# A 76-residue minibinder for endoribonuclease YbeY from *Dehalococcoides mccartyi*

Target, endoribonuclease YbeY (possibly one domain of it): MILFRHMEINIIVKPPFKKLVSAQFLKKIASETLKAQAADPSSELGIVITGQEEIKELNCKYRQLDEPTDVLSFYMLEENPENLTAPDDFPTPPDEATHLGEVIISYPQAELQAGAAGHSVNHELAFLLIHGVLHLLGYDHHETAAEAVMKSHQDIAMKHIREILE

Starting design: MRIKNLEEFDEVAQRLLRAAFRKRARAEGLDPEKTDFEIVDQEFDKDSGLVRYTWKQKVEDGEAEGSGSFVLNPKH

Folding the sequences together gives this model.
Amino acid sequence: MILFRHMEINIIVKPPFKKLVSAQFLKKIASETLKAQAADPSSELGIVITGQEEIKELNCKYRQLDEPTDVLSFYMLEENPENLTAPDDFPTPPDEATHLGEVIISYPQAELQAGAAGHSVNHELAFLLIHGVLHLLGYDHHETAAEAVMKSHQDIAMKHIREILE
Amino acid sequence: MRIKNLEEFDEVAQRLLRAAFRKRARAEGLDPEKTDFEIVDQEFDKDSGLVRYTWKQKVEDGEAEGSGSFVLNPKH
Repeated sequence: MILFRHMEINIIVKPPFKKLVSAQFLKKIASETLKAQAADPSSELGIVITGQEEIKELNCKYRQLDEPTDVLSFYMLEENPENLTAPDDFPTPPDEATHLGEVIISYPQAELQAGAAGHSVNHELAFLLIHGVLHLLGYDHHETAAEAVMKSHQDIAMKHIREILE
Repeated sequence: MRIKNLEEFDEVAQRLLRAAFRKRARAEGLDPEKTDFEIVDQEFDKDSGLVRYTWKQKVEDGEAEGSGSFVLNPKH
């Protein structure tokens, strides 16, 4: 028996934004990014498009900043990693899915930034979504060298999806 | 699947925790839809940005327990 495993990208667009944002567009951006990064094909990802108030509440609670932001990423760490050191425990089922995390984007903030940058909201949403996905894959920008690597991957991804934006 | 005390978390964190517990049930060879868990405690560490939690699960001869964590990556 052959087991099919598929990327599962679960998208929630909050009601005020449903007519403004295509879930299918977001799914395509995320799946192309994961493929380009050679992510496990059975990976899972959540995406939420929301408003300024909800993302501000998350930013305040988790970053101690009482202001909106454009994108936040939440990811899980390995559970009980110290319990997984024994070699006789290491067969991992090949069909086990890995949930990378959740990417939360403020549509109103993306709209403001798109206007300021002179490009479409879809372009900005794609940029923010790719940024969030790269964070879930372990990229960061705490240091100059890491920032340069993440920016390089960001630029490559944006170039790759240019036809989708057009 | 029922996860006791899940409602104490944001909707975003609830989605992460559901995924983690489904994975945990599958790793034990259990049906995720028929496996229940309880979140026992949680702690937010402002310095590291981690939310740590502990959990337990009833099994045939007692309770299994463990811990996990998740983190918010800042924008940029």

Every structure and every outcome reported here, including each ranking of one design against another, was computed; nothing was measured in the laboratory.

## 1. Leu17 and Lys46

The first mutant combined two edits, leucine 17 to histidine and lysine 46 to arginine. It ranked about level with the starting design, which therefore remained the reference. Leu17, on helix 1 of the binder, had only grazed the target's Met76, and Lys46, in a loop, had only grazed the target's Gln64. Neither replacement kept a lasting contact. The modelled placement also moved: binder Lys23 gained a salt bridge with target Glu78, while Ser69 and Val71 lost their backbone pairing with target Leu77 and Tyr75. These gains and losses may roughly have cancelled, since both edited side chains had contributed little.

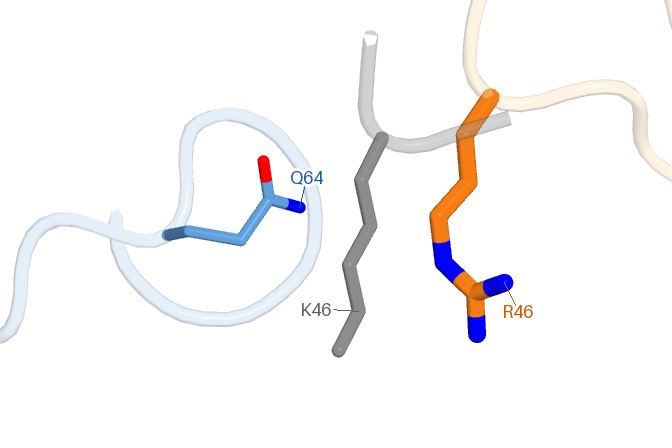
Close-up of lysine 46 to arginine, with the old side chain in gray, the new one in orange and the target's Gln64 in blue. Dashes in these pictures mark polar contacts in a single prediction; the description keeps to bonds found in a majority of the models.

## 2. Ser69 and Asn73

This mutant carried serine 69 to alanine and asparagine 73 to valine, both on strand 3 of the binder. It outperformed the starting design in silico and became the best design so far. Both residues kept their backbone hydrogen bonds, to target Leu77 and Ser73 respectively. Ala69 now also touched Leu77. Val73 stayed against Tyr75 and His135 but no longer packed against Ser73. Elsewhere, binder Leu16 reached Tyr75 and Ala20 reached Met76. A plausible reading is that less polar side chains suit this stretch of the target, but the edits came together and neither can be credited alone.

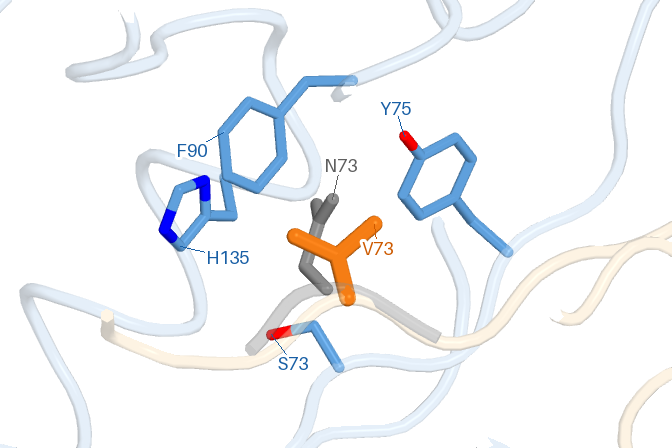
Close-up of asparagine 73 to valine, with target residues Ser73, Tyr75, Phe90 and His135.

## 3. Arg26 and Arg52

Arginine 26 to leucine and arginine 52 to glutamate were introduced together. The mutant ranked far worse, and the best design so far was kept. Neither arginine, one on helix 1 and the other on strand 2, had a lasting contact with the target, and neither replacement made one. The recorded losses lay elsewhere: binder Lys75 no longer touched target Asp70 or Leu128, and its backbone hydrogen bond to His131 was gone. The contacts do not explain so large a drop.

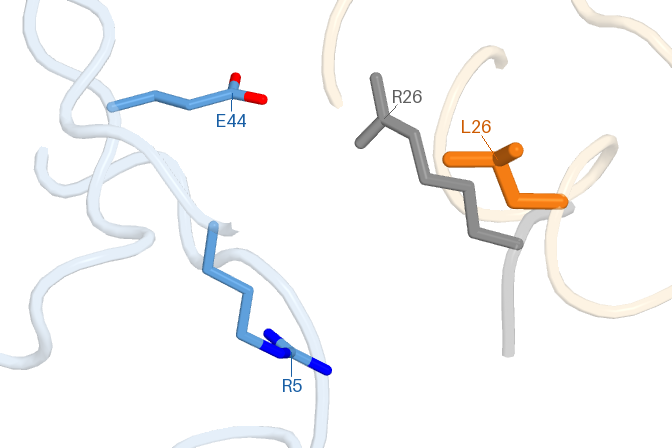
Close-up of arginine 26 to leucine, with target residues Arg5 and Glu44.

## 4. Asp10 and Leu16

Here aspartate 10 became proline and leucine 16 became phenylalanine. The calculation strongly disfavored the pair, so neither edit was carried forward. Asp10 sits in the loop before helix 1, where it had formed a salt bridge with target Lys61, a hydrogen bond to Tyr62, and contacts with Leu58 and Tyr62. Pro10 merely brushed Lys61 and Tyr62. Phe16, on the helix, kept Leu16's neighbors (Phe74, Tyr75, Met76 and Gly101) and added Glu102. The loss of a negative charge opposite Lys61 probably contributed, although the binder's placement moved as well.

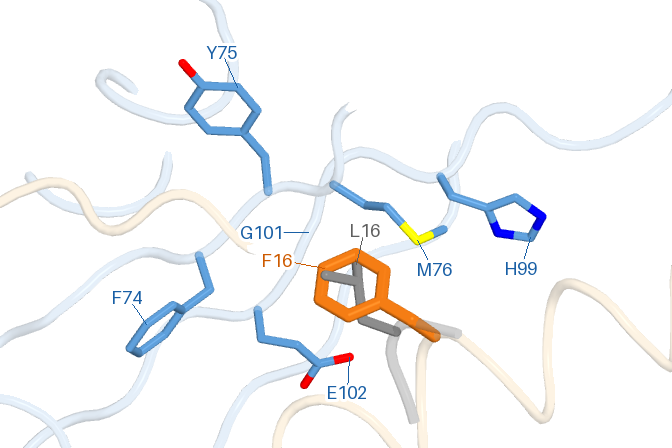
Close-up of leucine 16 to phenylalanine, with target residues Phe74, Tyr75, Met76, His99, Gly101 and Glu102.

## 5. Lys23 and Ala69

The next mutant joined lysine 23 to arginine with alanine 69 to lysine. It ranked worse, leaving the best design so far in place. On paper, both edits gained contacts. Arg23, on helix 1, formed a salt bridge with target Glu78 and touched His99, where Lys23 had only skimmed Glu96. Lys69 kept Ala69's pairing and contact with Leu77 and added a salt bridge with Glu79. The placement shifted, however, and three contacts between the binder and the target's nonpolar or aromatic residues disappeared: Leu16 with Tyr75, Leu50 with Leu77, and Phe70 with Phe74. The new charge pairs perhaps did not repay those losses.

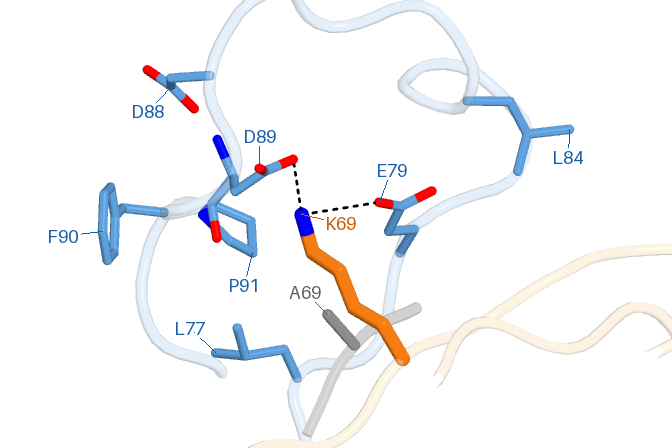
Close-up of alanine 69 to lysine, with target residues Leu77, Glu79, Leu84, Asp88, Asp89, Phe90 and Pro91.

## 6. Asp10, Gly68 and Pro74

Three edits were combined: aspartate 10 to isoleucine, glycine 68 to tryptophan and proline 74 to tyrosine. The mutant was far inferior by the score, and the previous best stood. Before the change, Asp10 had engaged Lys61, Leu58 and Tyr62 of the target, Gly68 had no lasting contact, and Pro74 had rested on Arg63 while its backbone hydrogen-bonded to His135. The complex was not modelled with enough confidence to read any new contacts. Isoleucine cannot replace the charge that Asp10 offers Lys61, which may be part of the problem, but the share of each edit is unknown.

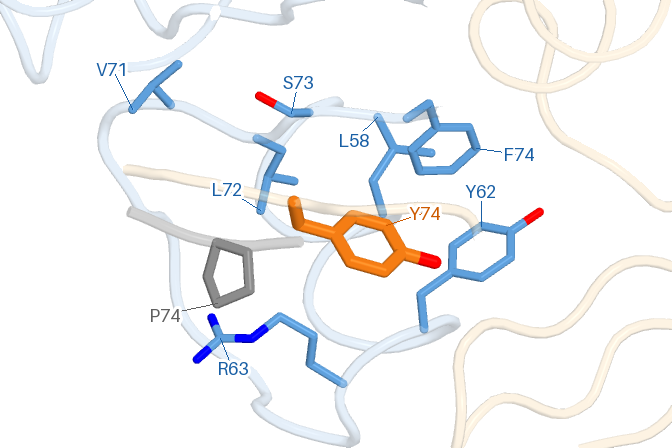
Close-up of proline 74 to tyrosine, the variant laid onto the earlier design's pose, with target residues Leu58, Tyr62, Arg63, Val71, Leu72, Ser73 and Phe74.

## 7. Leu16, Ala19 and Pro74

This mutant contained leucine 16 to phenylalanine, alanine 19 to threonine and proline 74 to alanine. It matched the best design so far without surpassing it, and was not carried forward. Phe16 retained every neighbor of Leu16 and added His99 and Glu102. Thr19, also on helix 1, lost Ala19's contact with His99. Ala74 still touched Arg63 and gained Phe74, but the backbone hydrogen bond to His135 was lost. With the placement also altered, the level result may reflect the extra contacts of the larger Phe16 being offset by losses elsewhere.

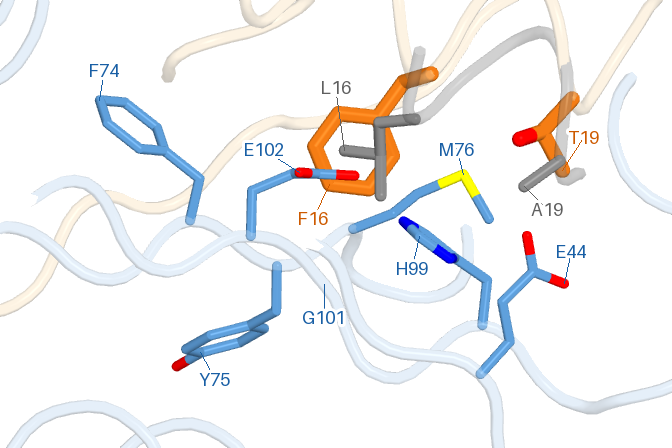
Close-up of leucine 16 to phenylalanine and alanine 19 to threonine, with target residues Glu44, Phe74, Tyr75, Met76, His99, Gly101 and Glu102.

## 8. Lys23 and Leu50

Lysine 23 to proline was paired with leucine 50 to isoleucine. The mutant was predicted to bind more weakly than the best design so far, which was retained. The direct contacts hardly changed: residue 23 still only grazed Glu96, and Ile50, on strand 2, still lay against Leu77 as Leu50 had. The one recorded loss was the backbone hydrogen bond from binder Lys75 to target His131. Proline fits poorly within a helix, so strain in helix 1 is a possible cause, though the contacts do not show it.

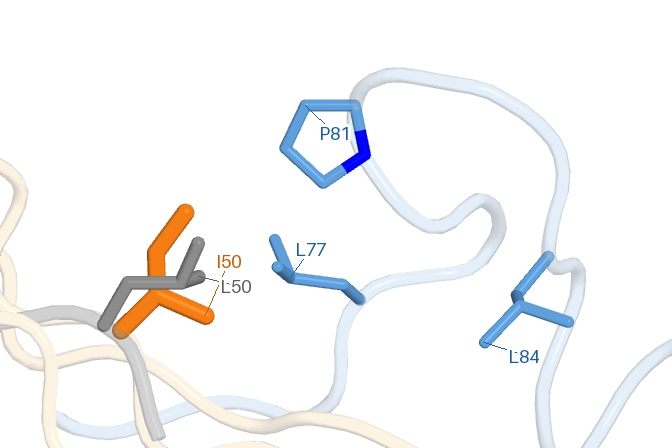
Close-up of leucine 50 to isoleucine, with target residues Leu77, Pro81 and Leu84.

## 9. Leu16 and Lys23

In this mutant leucine 16 became histidine and lysine 23 became tyrosine. It ranked far worse and was set aside. His16 kept Tyr75, Met76 and Gly101 but lost Phe74, while Tyr23 touched Glu96 as lightly as Lys23 had. The placement moved, and Val12 exchanged its contacts with Glu102 and Ile104 for one with Leu58. Histidine is more polar than leucine, which may suit the nonpolar surroundings of position 16 poorly; the tyrosine's share cannot be separated.

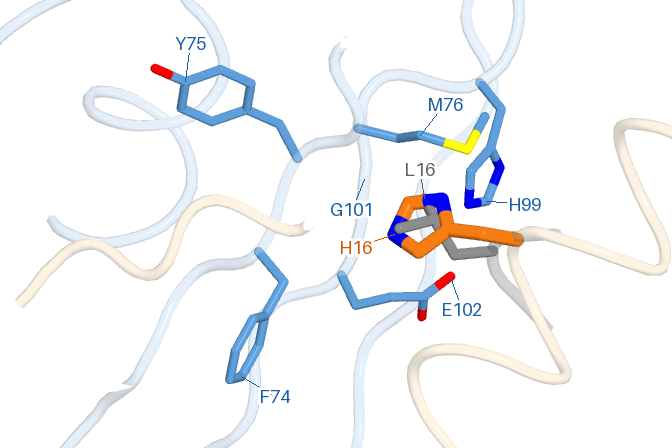
Close-up of leucine 16 to histidine, with target residues Phe74, Tyr75, Met76, His99, Gly101 and Glu102.

## 10. Asp10 and Leu16

Aspartate 10 to asparagine accompanied leucine 16 to phenylalanine. The pair underperformed in silico, and the best design so far was unchanged. Asn10 preserved the hydrogen bond to target Tyr62 but lost the salt bridge with Lys61 and the packing against Leu58 and Tyr62. Phe16 again held its predecessor's neighbors and added His99 and Glu102. Asparagine is neutral, so the missing attraction to Lys61 is a likely factor. With the same Phe16, the drop here was smaller than with proline at position 10.

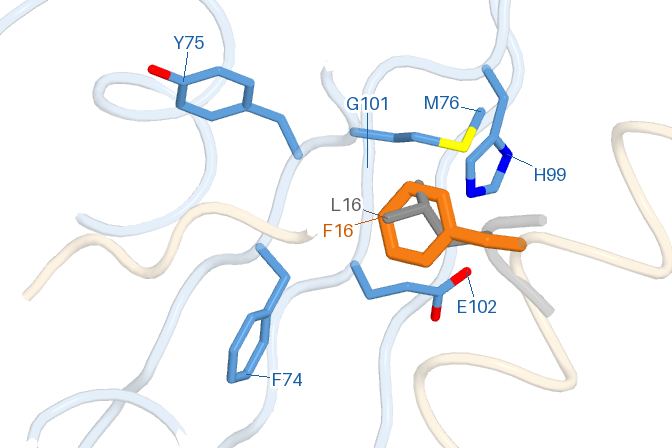
Close-up of leucine 16 to phenylalanine in the mutant with asparagine 10, with target residues Phe74, Tyr75, Met76, His99, Gly101 and Glu102.

## 11. Asp61, Val71 and Pro74

The edits were aspartate 61 to serine, valine 71 to threonine and proline 74 to valine. This mutant ranked far better and became the best design so far. Residue 61, in a loop, had no lasting target contact before or after. On strand 3, Thr71 moved its backbone pairing from target Tyr75 to Leu77 and lost the side-chain contacts Val71 had made with both. Val74 gave up the backbone hydrogen bond to His135 but now touched the target's Tyr62, Leu72 and Phe74 as well as Arg63. That broader nonpolar contact may have helped, though the three edits arrived together and the placement shifted. Binder Arg24 also gained a salt bridge with Glu78, and binder Leu17 now met Met76.

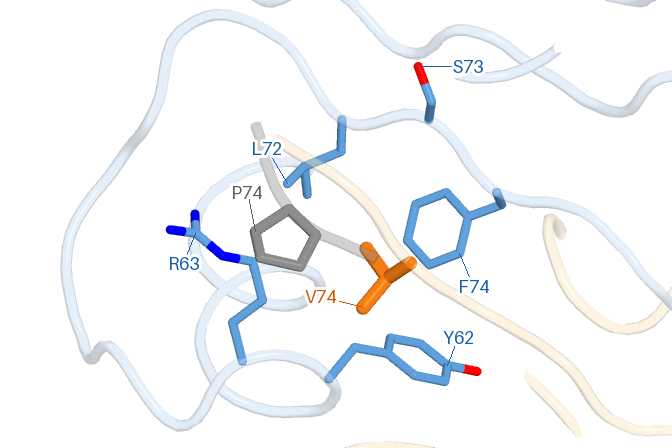
Close-up of proline 74 to valine, the old binder laid onto the new pose, with target residues Tyr62, Arg63, Leu72, Ser73 and Phe74.

## 12. Leu17 and Leu72

Leucine 17 to phenylalanine and leucine 72 to valine were made together. The calculation disfavored this mutant by a wide margin, and the best design so far was kept. Phe17 lost the contact with target Met76. On strand 3, Leu72 had touched the target's Tyr62, Phe74 and Met76, of which Val72 kept only Phe74. Valine is shorter than leucine, which probably explains its reduced reach. The salt bridge between binder Arg24 and target Glu78 also vanished.

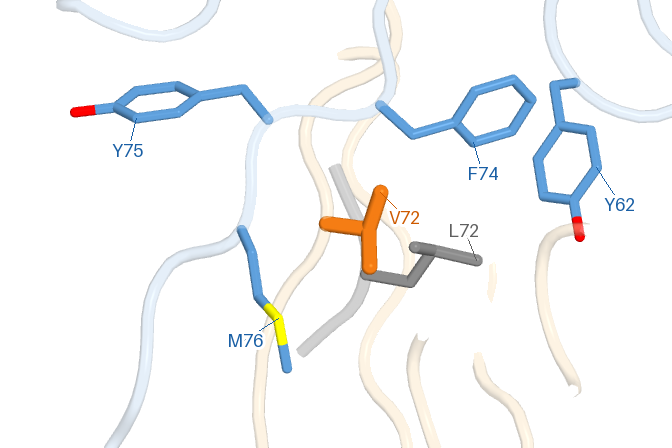
Close-up of leucine 72 to valine, with target residues Tyr62, Phe74, Tyr75 and Met76.

## 13. Phe70, Lys75 and His76

Three edits near the binder's end followed: phenylalanine 70 to lysine, lysine 75 to asparagine and histidine 76 to aspartate. The mutant ranked worse and was not adopted. Lys70 stayed on target Met76 and gained a salt bridge with Glu78 and a side-chain hydrogen bond to the backbone of Leu77. Asn75 kept its backbone pairing with Ser73 and its contact with His135, but lost Tyr75 and the salt bridge with Asp140. Asp76 formed a salt bridge with Arg63 yet lost the hydrogen bonds to Thr69 and Asp70. The loss of a positive charge opposite Asp140 may have outweighed some of the gains.

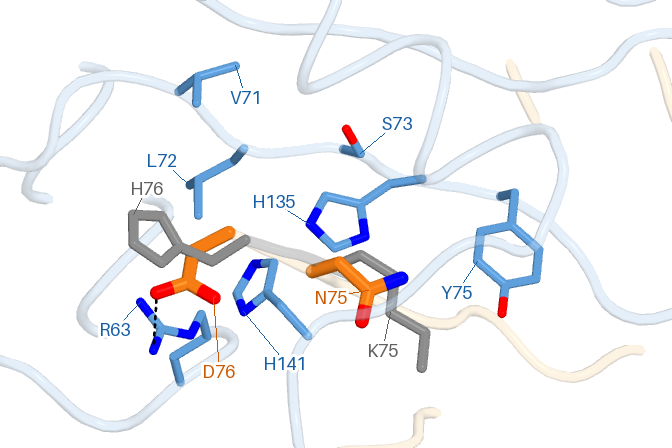
Close-up of histidine 76 to aspartate and lysine 75 to asparagine, with target residues Arg63, Val71, Leu72, Ser73, Tyr75, His135 and His141.

## 14. Gly49, Leu72 and Lys75

Glycine 49 to aspartate, leucine 72 to asparagine and lysine 75 to glycine formed the next mutant. It was inferior by the score, so the reference did not change. Asp49, on strand 2, gained a salt bridge with target Arg63. Asn72 hydrogen-bonded to Arg63 and kept Phe74, but lost Tyr62 and Met76. Gly75 lost the contacts with Tyr75 and His135 and the salt bridge with Asp140, and its backbone pairing moved from the target's Ser73 to Val71. Glycine has no side chain with which to replace what lysine supplied, a probable part of the cost.

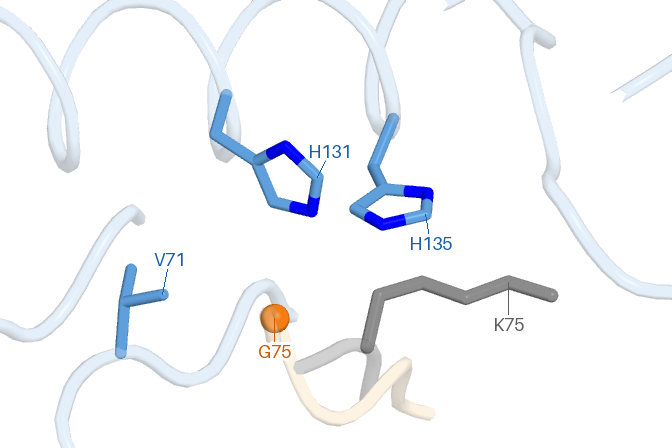
Close-up of lysine 75 to glycine, the old binder laid onto the new pose, with target residues Val71, His131 and His135.

## 15. Glu11, Lys23 and Trp55

This mutant held glutamate 11 to aspartate, lysine 23 to glutamate and tryptophan 55 to phenylalanine. It ranked about the same as the best design so far, which was retained. Asp11, on helix 1, lost the salt bridge with target Lys14 and remained near the like-charged Glu54. Glu23 improved on Lys23's light touches, lying against Thr98 and His99 and forming a side-chain hydrogen bond to the backbone of His99. Phe55 lost a faint contact with Glu78. The gain at position 23 may have balanced the lost charge pair at position 11.

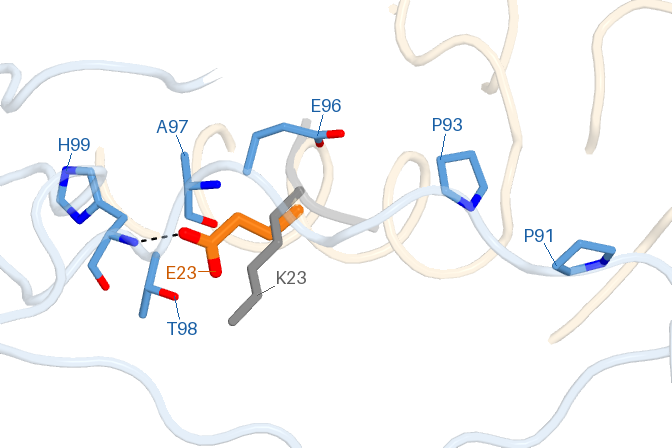
Close-up of lysine 23 to glutamate, with target residues Pro91, Pro93, Glu96, Ala97, Thr98 and His99.

## 16. Phe44 and Leu72

Phenylalanine 44 to tyrosine was combined with leucine 72 to asparagine. The mutant ranked far worse and was rejected. Tyr44, on strand 1, kept target Tyr62 and gained side-chain hydrogen bonds to that residue's backbone and to Gln64, but lost Lys61. Asn72 touched Arg63 and Phe74, having lost Tyr62 and Met76. Polar asparagine is probably a poor substitute for leucine among these residues. The placement also moved, and the contacts of binder Leu17 with Met76 and of binder Arg24 with Glu78 were lost.

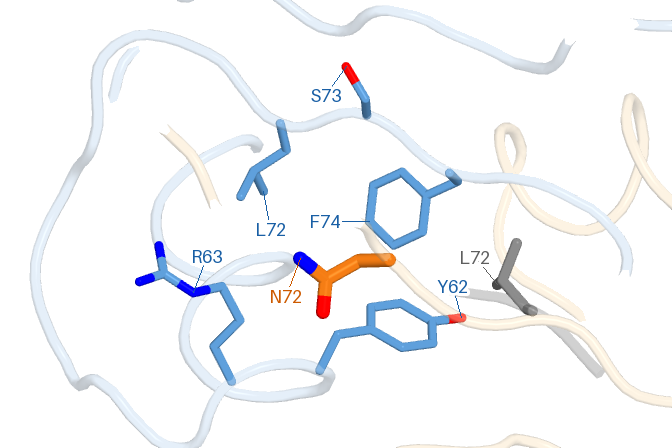
Close-up of leucine 72 to asparagine, the old binder laid onto the new pose, with target residues Tyr62, Arg63, Leu72, Ser73 and Phe74.

## The final design

The best design overall was the mutant with serine 61, threonine 71 and valine 74, which also carried alanine 69 and valine 73 from the earlier improvement. It ranked far better than the starting design, and its interface was modelled with confidence.

Final design: MRIKNLEEFDEVAQRLLRAAFRKRARAEGLDPEKTDFEIVDQEFDKDSGLVRYTWKQKVESGEAEGSGAFTLVVKH

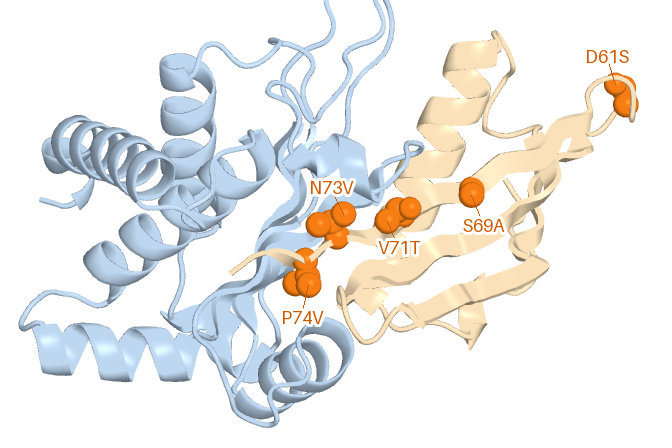
The whole final complex, with the target in pale blue, the binder in pale orange and the side chains that differ from the start as orange spheres.

## What this target wants from a binder

The predictions favor a binder that lays strand 3 along the target's 71–77 strand and covers it largely with nonpolar side chains. Leucine was the preferred residue at position 72, where it met the target's Tyr62, Phe74 and Met76; valine and asparagine there each appeared only in mutants that ranked worse, always beside other edits. Valine at positions 73 and 74 belonged to the improvements, but it was never tested alone.

On helix 1, the predictions favor leucine at position 16. Phenylalanine kept its contacts yet never improved the ranking, and histidine came with a large loss. Leu17 matters less clearly: histidine was neutral in the starting design, whereas phenylalanine came with a large drop alongside a simultaneous change at Leu72.

Charge should complement the target. Aspartate at position 10 faced Lys61, and every mutant lacking it ranked worse. Lysine at position 75 faced Asp140, and both mutants lacking it also ranked worse. In each case other edits were present. Arg15 and Arg24 paired with Glu102 and Glu78 in the final model, but neither was varied. Position 23 may be more permissive, since glutamate was tolerated there.

The predictions advise against placing polar residues at position 72, removing the charges at positions 10 and 75, and counting new salt bridges or hydrogen bonds as gains when nonpolar contacts are lost. They also advise caution at positions without lasting target contacts: the joint change of Arg26 and Arg52 was costly for reasons the contacts do not reveal.